# Mutations in a minibinder against an Achromobacter MrpH-domain protein

The surface this binder covers is built largely of β-strands, offering backbone for hydrogen bonding and hydrophobic side chains for packing. It belongs to a fimbrial adhesin MrpH C-terminal domain-containing protein from Achromobacter. The 84-residue minibinder lays its second and third strands along the target's, with its helices alongside.

Target sequence: MPALQCDIQGNTTINHREIFSDAIDGNEAETQLQLTCTGATSVTATTDADDALGVRLRAGEGLYSNLTIDGKKTSSGVLIKVDNGLPTRISLKSTLVTKGIVKPGEFSGSTVLTISPP

Starting binder: NIYGVVDANDNTYTLLVITPVRIYTAALRRRRERGDKEVEKEEKKEEKEFEKKEEEMIEREMRRLRRRYGKDPGARVIVRRASQ

Structure prediction before any mutation:
């Protein structure tokens, strides 16, 4: 009975670079990851979220990252077709969402990417 | 090194980090576009400080991920090379 085994390679940091205060909401950044799995022909990818809007990037301010995988929302799981032992490219995109005024300065946040059996 | 955890149900967990370089006001943007040296110096200082904070956050969140998912019966921790 083969068990699902997956390996993730690539840049797991999504960097939004420089953002001007009038261009925060809707700002997009992405990274490409290589997903290599054995023991399955598809997997489900999800990310955790701190809020309905996404990953919280600043305490006490309305700044969030809404994550998509291959253009699909991660909250309901994204089905990814895989070829046993071969890398599959997936695109993670972070879209900033604001609620209210966001002050200048830096932000950061993190979440867990989960790859599951389908 | 990138670390992950595989639990007894074959779920693989890994950390994603979302980070900016910086958010600027319109006034600061105009100074930067003019080549203001004071802005350039402050940006270099802030960038170094941010890099250190980011490294500390990643290390903290990786420890939290191992603690949260790596203590289940049958869980195992995976270490991956960053360059692959």
């Amino acid at each position: 009975m083969p068990a699902l085994q997956c390996d993730i390679q690539g840049n797991t940091t999504i960097n939004h670079r420089e953002i001007f205060s009038d261009a925060i909401d809707g700002n997009e950044a992405e990274t490409q990851l290589q997903l290599t799995c054995t023991g399955a022909t598809s997997v489900t990818a999800t990310t955790d979220a701190d809020d309905a809007l996404g990953v919280r990037l600043r305490a006490g301010e309305g700044l969030y990252s809404n994550l998509t995988i291959d253009g699909k929302k991660t909250s309901s799981g994204v089905l990814i077709k895989v070829d046993n032992g071969l890398p599959t490219r997936i695109s993670l995109k972070s879209t900033l969402v604001t609620k209210g005024i966001v002050k200048p300065g830096e932000f950061s946040g993190s979440t867990v990417l989960t790859i599951s059996p389908p | 090194n990138i670390y992950g955890v595989v639990d007894a149900n074959d779920n693989t967990y890994t950390l994603l980090v979302i980070t900016p370089v910086r958010i600027y006001t319109a006034a600061l943007r105009r100074r930067r576009e003019r080549g203001d040296k004071e802005v350039e110096k402050e940006e270099k200082k802030e960038e170094k400080e941010f890099e250190k904070k980011e490294e500390e956050m990643i290390e903290r969140e990786m420890r939290r991920l191992r603690r949260r998912y790596g203590k289940d019966p049958g869980a195992r921790v995976i270490v991956r090379r960053a360059s692959q």

All structures here are models, and each mutation's effect on binding is computed rather than measured. Every variant is built on and compared with the reference, the best design so far. Target residues are always identified as such, and all others are the binder's.

## M57H

M57H is predicted to leave the binder about on par with the reference, here the starting design. In helix 2, methionine rests against target S108 and G109, whereas histidine only grazes these and target S110. The contacts of T25 with target P104 and Y69 with target V112 also go, apparently at little cost. The reference keeps M57.

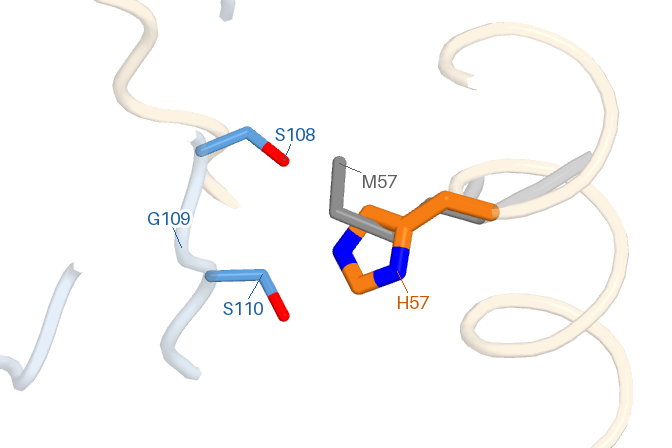
M57H beside target S108, G109 and S110, with the old side chain in gray, the new one in orange and target residues in blue. Dashes in these pictures mark polar contacts in a single prediction; the text goes by what most predictions agree on, which may be fewer bonds.

## T14Y

The modelled affinity of T14Y comes out roughly even with the reference. Threonine, in strand 2, touches target I8 and L113. Tyrosine keeps the backbone pairing with target L113, lies against target I8 and I115, and hydrogen-bonds to the backbone of target I8, which I2 now also meets. The added contacts bring no clear gain, and threonine stays.

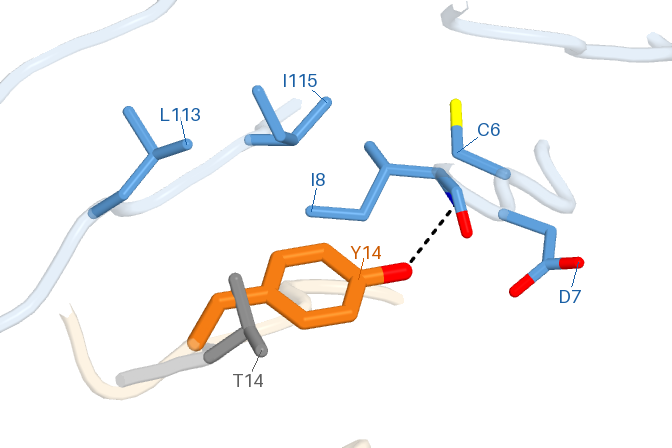
T14Y with target C6, D7, I8, L113 and I115.

## R29W

R29W gives a looser predicted binder than the reference. The arginine, in helix 1, leans on target F20. An indole might seem a natural partner for that ring, but the variant cannot be placed reliably on the target, so there are no new contacts to explain the loss.

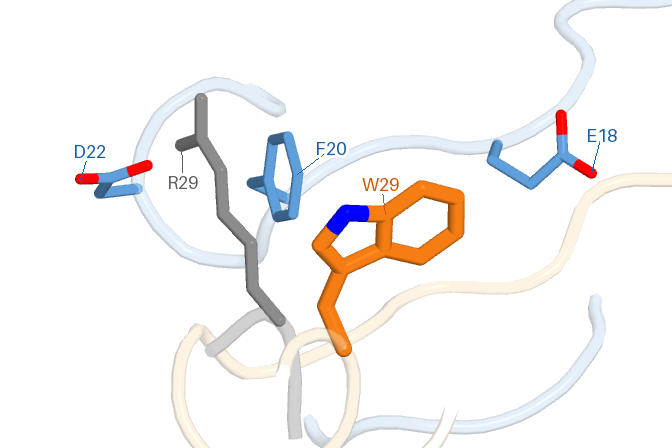
R29W with target E18, F20 and D22.

## L16S

With L16S, binding is expected to fall sharply. The leucine sits mid-strand, pairing with the backbone of target T111 and nestling among target T12, L92, T111 and L113. The serine variant has no dependable bound model. I infer that a small hydroxyl side chain cannot replace this nonpolar bulk.

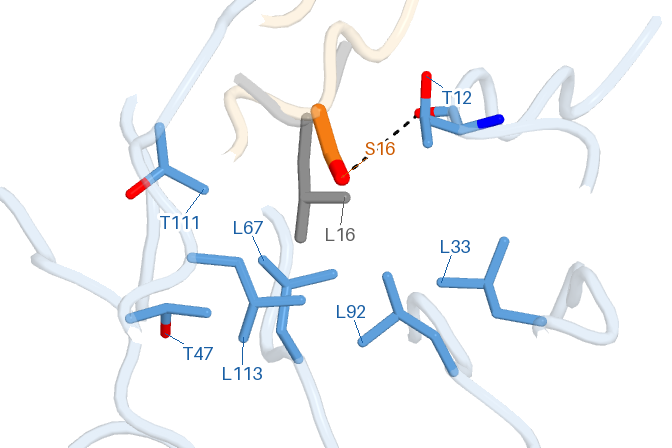
L16S with target T12, L33, T47, L67, L92, T111 and L113.

## F50H

Computed affinity after F50H stands about level with the reference. Both rings reach from helix 2 to lie against target E106, so the contact seems indifferent to the added polarity. The mutation is not carried forward.

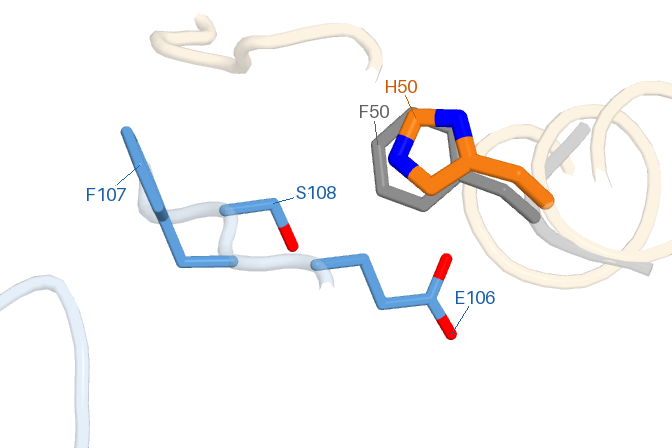
F50H with target E106, F107 and S108.

## T14L

T14L is predicted to make the binder far superior to the reference. Leucine retains threonine's contacts with target I8 and L113, including the backbone pairing, and also reaches target T12. A longer aliphatic side chain probably fills this largely hydrophobic spot better than threonine does, and fits it better than tyrosine's polar-tipped ring.

Elsewhere, the backbone of N1 gains hydrogen bonds to target N11 and T12, which may contribute. L15 and Y69 lose contact with target S110 and V112, respectively, and Y24 loses a hydrogen bond to target S21. T14L becomes the reference.

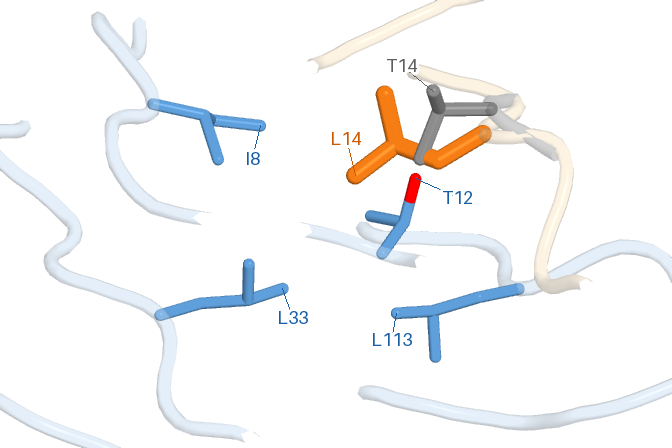
T14L with target I8, T12, L33 and L113.

## F50A

Set against the T14L reference, F50A comes out about even in predicted affinity. Alanine hardly reaches target E106, where the ring rested. K53 also leaves that glutamate and R22 leaves target G105, while M57 meets target G109. Together with the histidine variant, this suggests that the ring contributes little. The reference is unchanged.

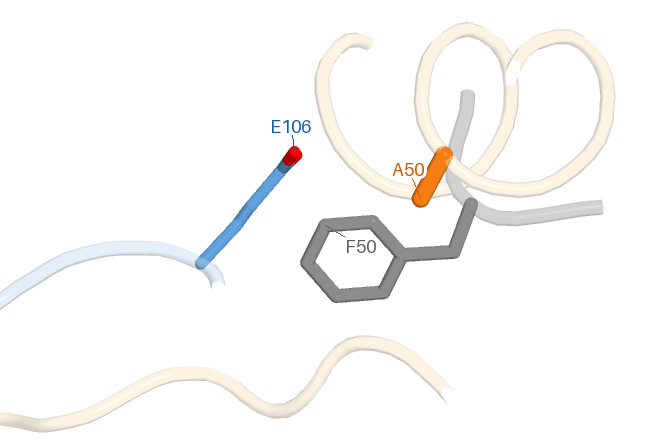
F50A with target E106.

## L14K

L14K yields a far looser binder in the prediction. Leucine is tucked against target I8, T12 and L113, but with lysine no trustworthy complex emerges. Burying a charge among those side chains would be costly, which is the likely reason lysine fails where neutral threonine and tyrosine are tolerated.

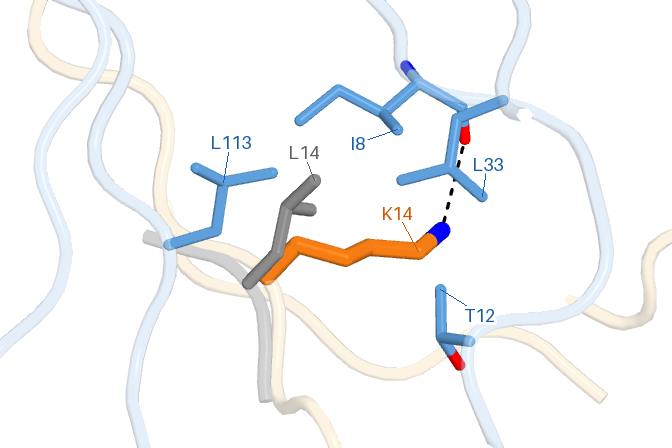
L14K with target I8, T12, L33 and L113.

## T25R

T25R is expected to decrease binding relative to the reference. Either side chain at this loop position touches target P104. New contacts form between T19 and target N15, A26 and target D22, and M57 and target G109, while L16 loses target L92. These shifts do not clearly account for the decline.

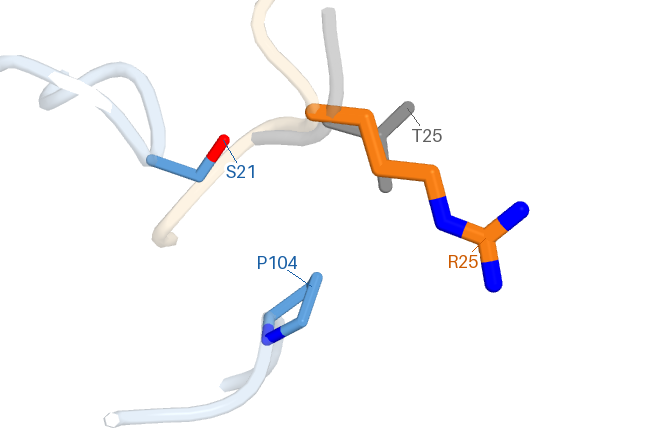
T25R with target S21 and P104.

## P20N

Predicted affinity after P20N stays close to that of the reference. Proline, at the end of strand 2, sits against target S108. Asparagine instead meets target H16, E106 and F107 and hydrogen-bonds to the backbone of target G105 and F107. I18 and T19 gain contacts too, but R22 leaves target G105 and R29 loses its salt bridge to target D22. Gains and losses may cancel, and the mutation is not kept.

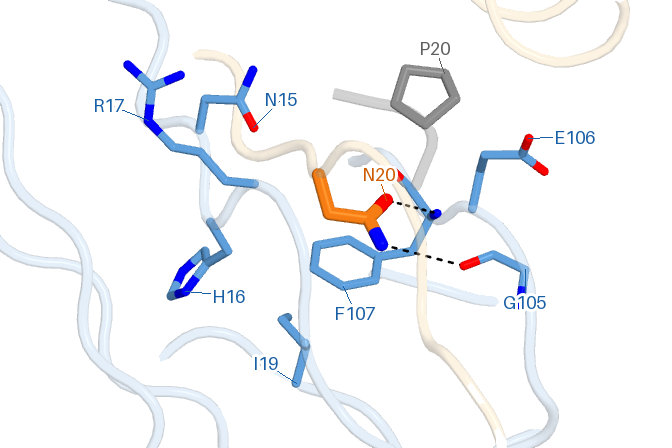
P20N, with the old binder overlaid on the new pose, beside target N15, H16, R17, I19, G105, E106 and F107.

## T19F

T19F makes the binder inferior to the reference in modelled binding. Both residues pair strand 2 with the backbone of target I14, and the ring adds packing against target T13 and S108. R22 and Y24 gain backbone hydrogen bonds, but L16, R22 and K53 lose their packing with target L92, G105 and E106, respectively. The bulky ring may disturb the seating of the strand.

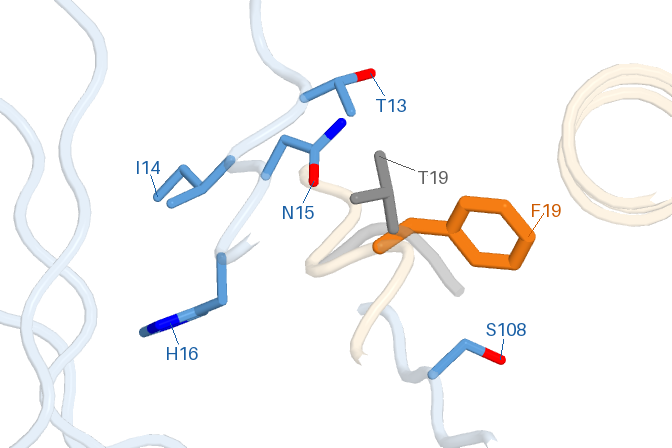
T19F with target T13, I14, N15, H16 and S108.

## R29P

The computed affinity of R29P falls far behind the reference. Arginine here lies against target F20 and forms a salt bridge with target D22, whereas proline makes no lasting contact. The binder shifts, and the losses include the salt bridge from R32 to target E18. Proline probably distorts helix 1, and since tryptophan also does poorly, arginine's own interactions seem to matter.

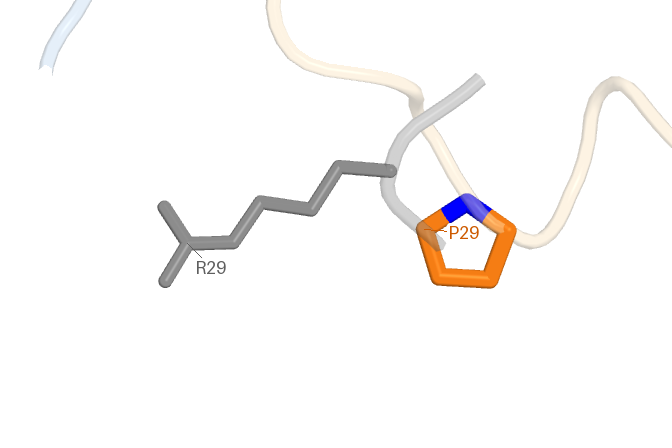
R29P, with the old binder overlaid on the new pose and no target residue near enough to draw.

## N11D

N11D produces a much weaker predicted binder than the reference. The asparagine, early in strand 2, only brushes target I115, S116 and P117, and the aspartate variant has no reliable placement. Such light contacts do not explain so large a loss, though the new negative charge is a suspect.

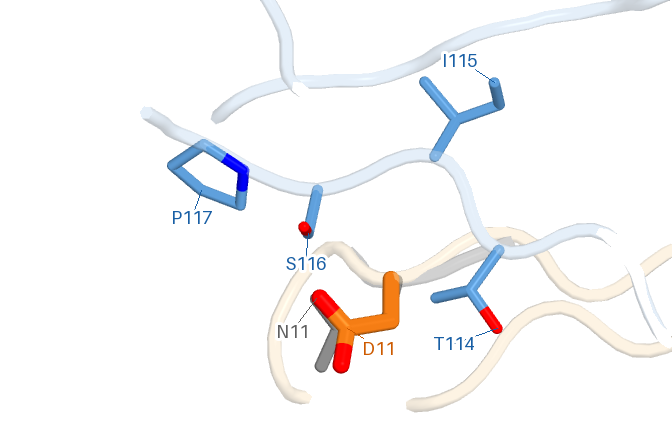
N11D with target T114, I115, S116 and P117.

## T19S

With T19S, binding is expected to increase. Serine preserves the main-chain pairing with target I14, adds a side-chain hydrogen bond to that residue's backbone, and touches target N15. Farther away, N11 gains a hydrogen bond to target S116. Removing threonine's methyl group may free the hydroxyl to turn toward the backbone, and a preference for small residues would also fit T19F. The reference is now T14L+T19S.

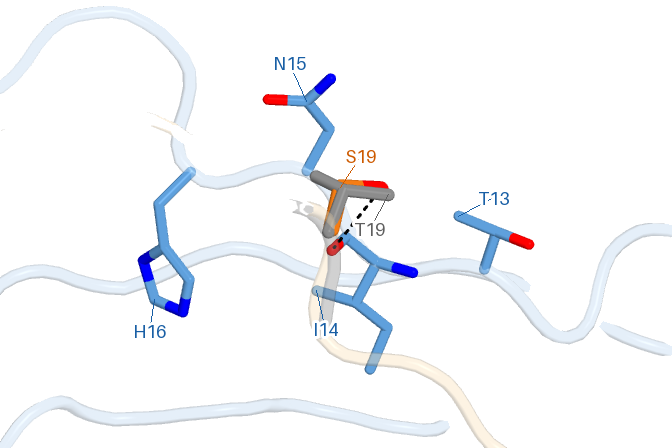
T19S with target T13, I14, N15 and H16.

## I23E

Modelled affinity after I23E stands below that of the reference. Isoleucine, in strand 3, fits a mostly hydrophobic cluster of target I19, S21, I24, P104 and F107. Glutamate gains a salt bridge to target R58 but gives up target I19, I24 and F107, and a side-chain hydrogen bond replaces the backbone pairing with target G105. The ion pair apparently cannot repay the lost packing.

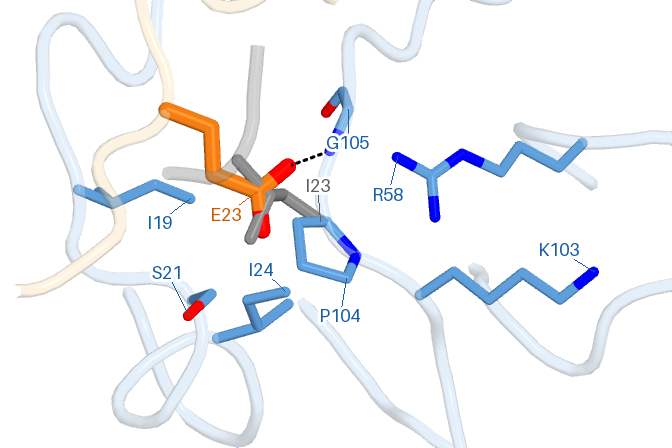
I23E with target I19, S21, I24, R58, K103, P104 and G105.

## L16H

L16H is predicted to make the binder far inferior to the reference. Leucine now contacts target T12, I14, L67 and T111, while the histidine variant settles into no convincing complex. Histidine has the bulk that serine lacks, so this site probably needs aliphatic character as well as volume.

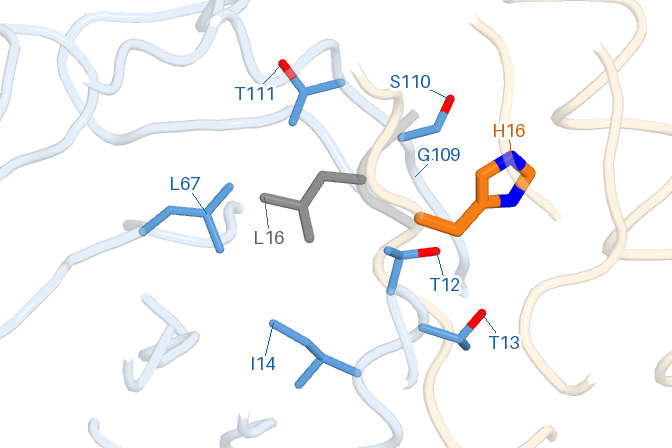
L16H with target T12, T13, I14, L67, G109, S110 and T111.

## L15P

L15P comes out far behind the reference in predicted affinity. Leucine's backbone hydrogen-bonds to target T12, whereas proline merely skims target T12, T111 and V112. N1 also loses its bonds to target G10, N11 and T12, although L16 and R22 gain contacts. Proline lacks an amide hydrogen and restricts the backbone, so it probably disrupts this part of strand 2.

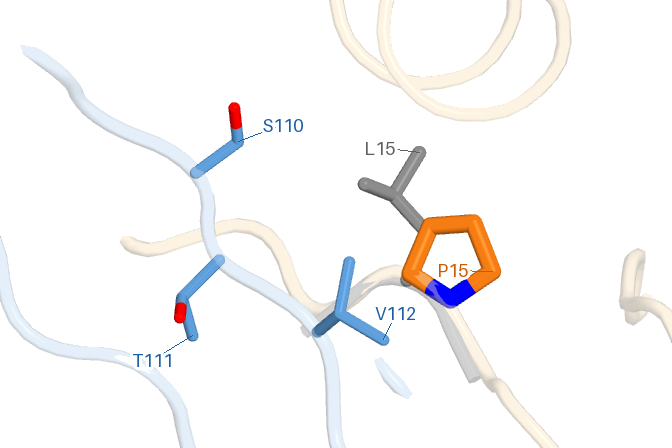
L15P with target S110, T111 and V112.

## P20S

P20S gives a tighter predicted binder than the reference. Where proline only rests on target S108, serine pairs with the backbone of target F107, hydrogen-bonds to the backbone of target R17, and contacts target I19 and F107. Neighbouring S19 gains backbone pairing with target H16, while N1, N11 and T12 shed contacts at the far end.

Restoring the amide hydrogen probably helps, but asparagine does that too without a gain. Serine's small hydroxyl side chain may be the difference, although only serine is tested alongside S19. P20S is carried forward.

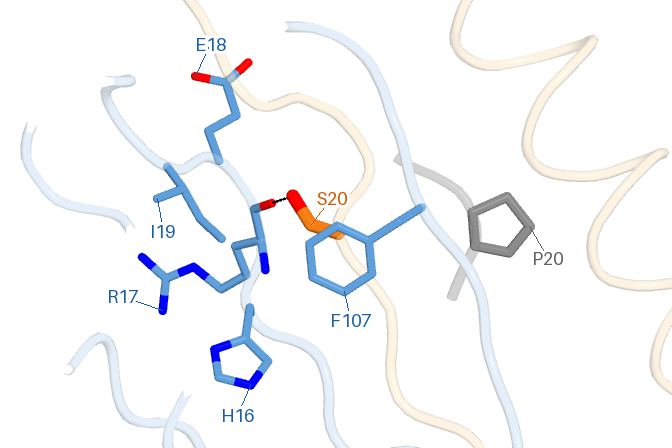
P20S, with the old binder overlaid on the new pose, beside target H16, R17, E18, I19 and F107.

## T14L+T19S+P20S

The best design in the series is T14L+T19S+P20S. It is predicted to bind far better than the starting binder, and its interface is modelled with confidence.

Final sequence: NIYGVVDANDNTYLLLVISSVRIYTAALRRRRERGDKEVEKEEKKEEKEFEKKEEEMIEREMRRLRRRYGKDPGARVIVRRASQ

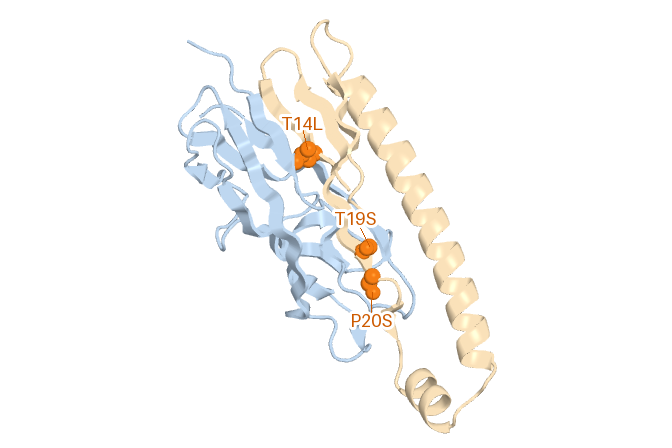
The whole complex, with the target in pale blue, the binder in pale orange and the side chains changed by T14L+T19S+P20S as orange spheres.

## What this target wants from a binder

The predictions favor an extended segment, roughly binder positions 12 to 24, that pairs with the target backbone on both sides: along target T12 to S21 and target G105 to I115. Aliphatic side chains appear to anchor it, with leucine at 14 and 16 and isoleucine at 23. Small hydroxyl side chains suit positions 19 and 20, where serine can bond to the target backbone.

Around this core, the predictions favor keeping asparagine at 11, threonine at 25 and arginine at 29, beside target F20. Positions 50 and 57 in helix 2 tolerate the substitutions tried.

They disfavor charge at 14 or 23, polar residues at 16, aspartate at 11, arginine at 25, large aromatic rings at 19 or 29, and proline at 15 or 29. Extra contacts alone are a poor guide, since the predicted gains come from side chains that suit their surroundings while preserving the strand pairing.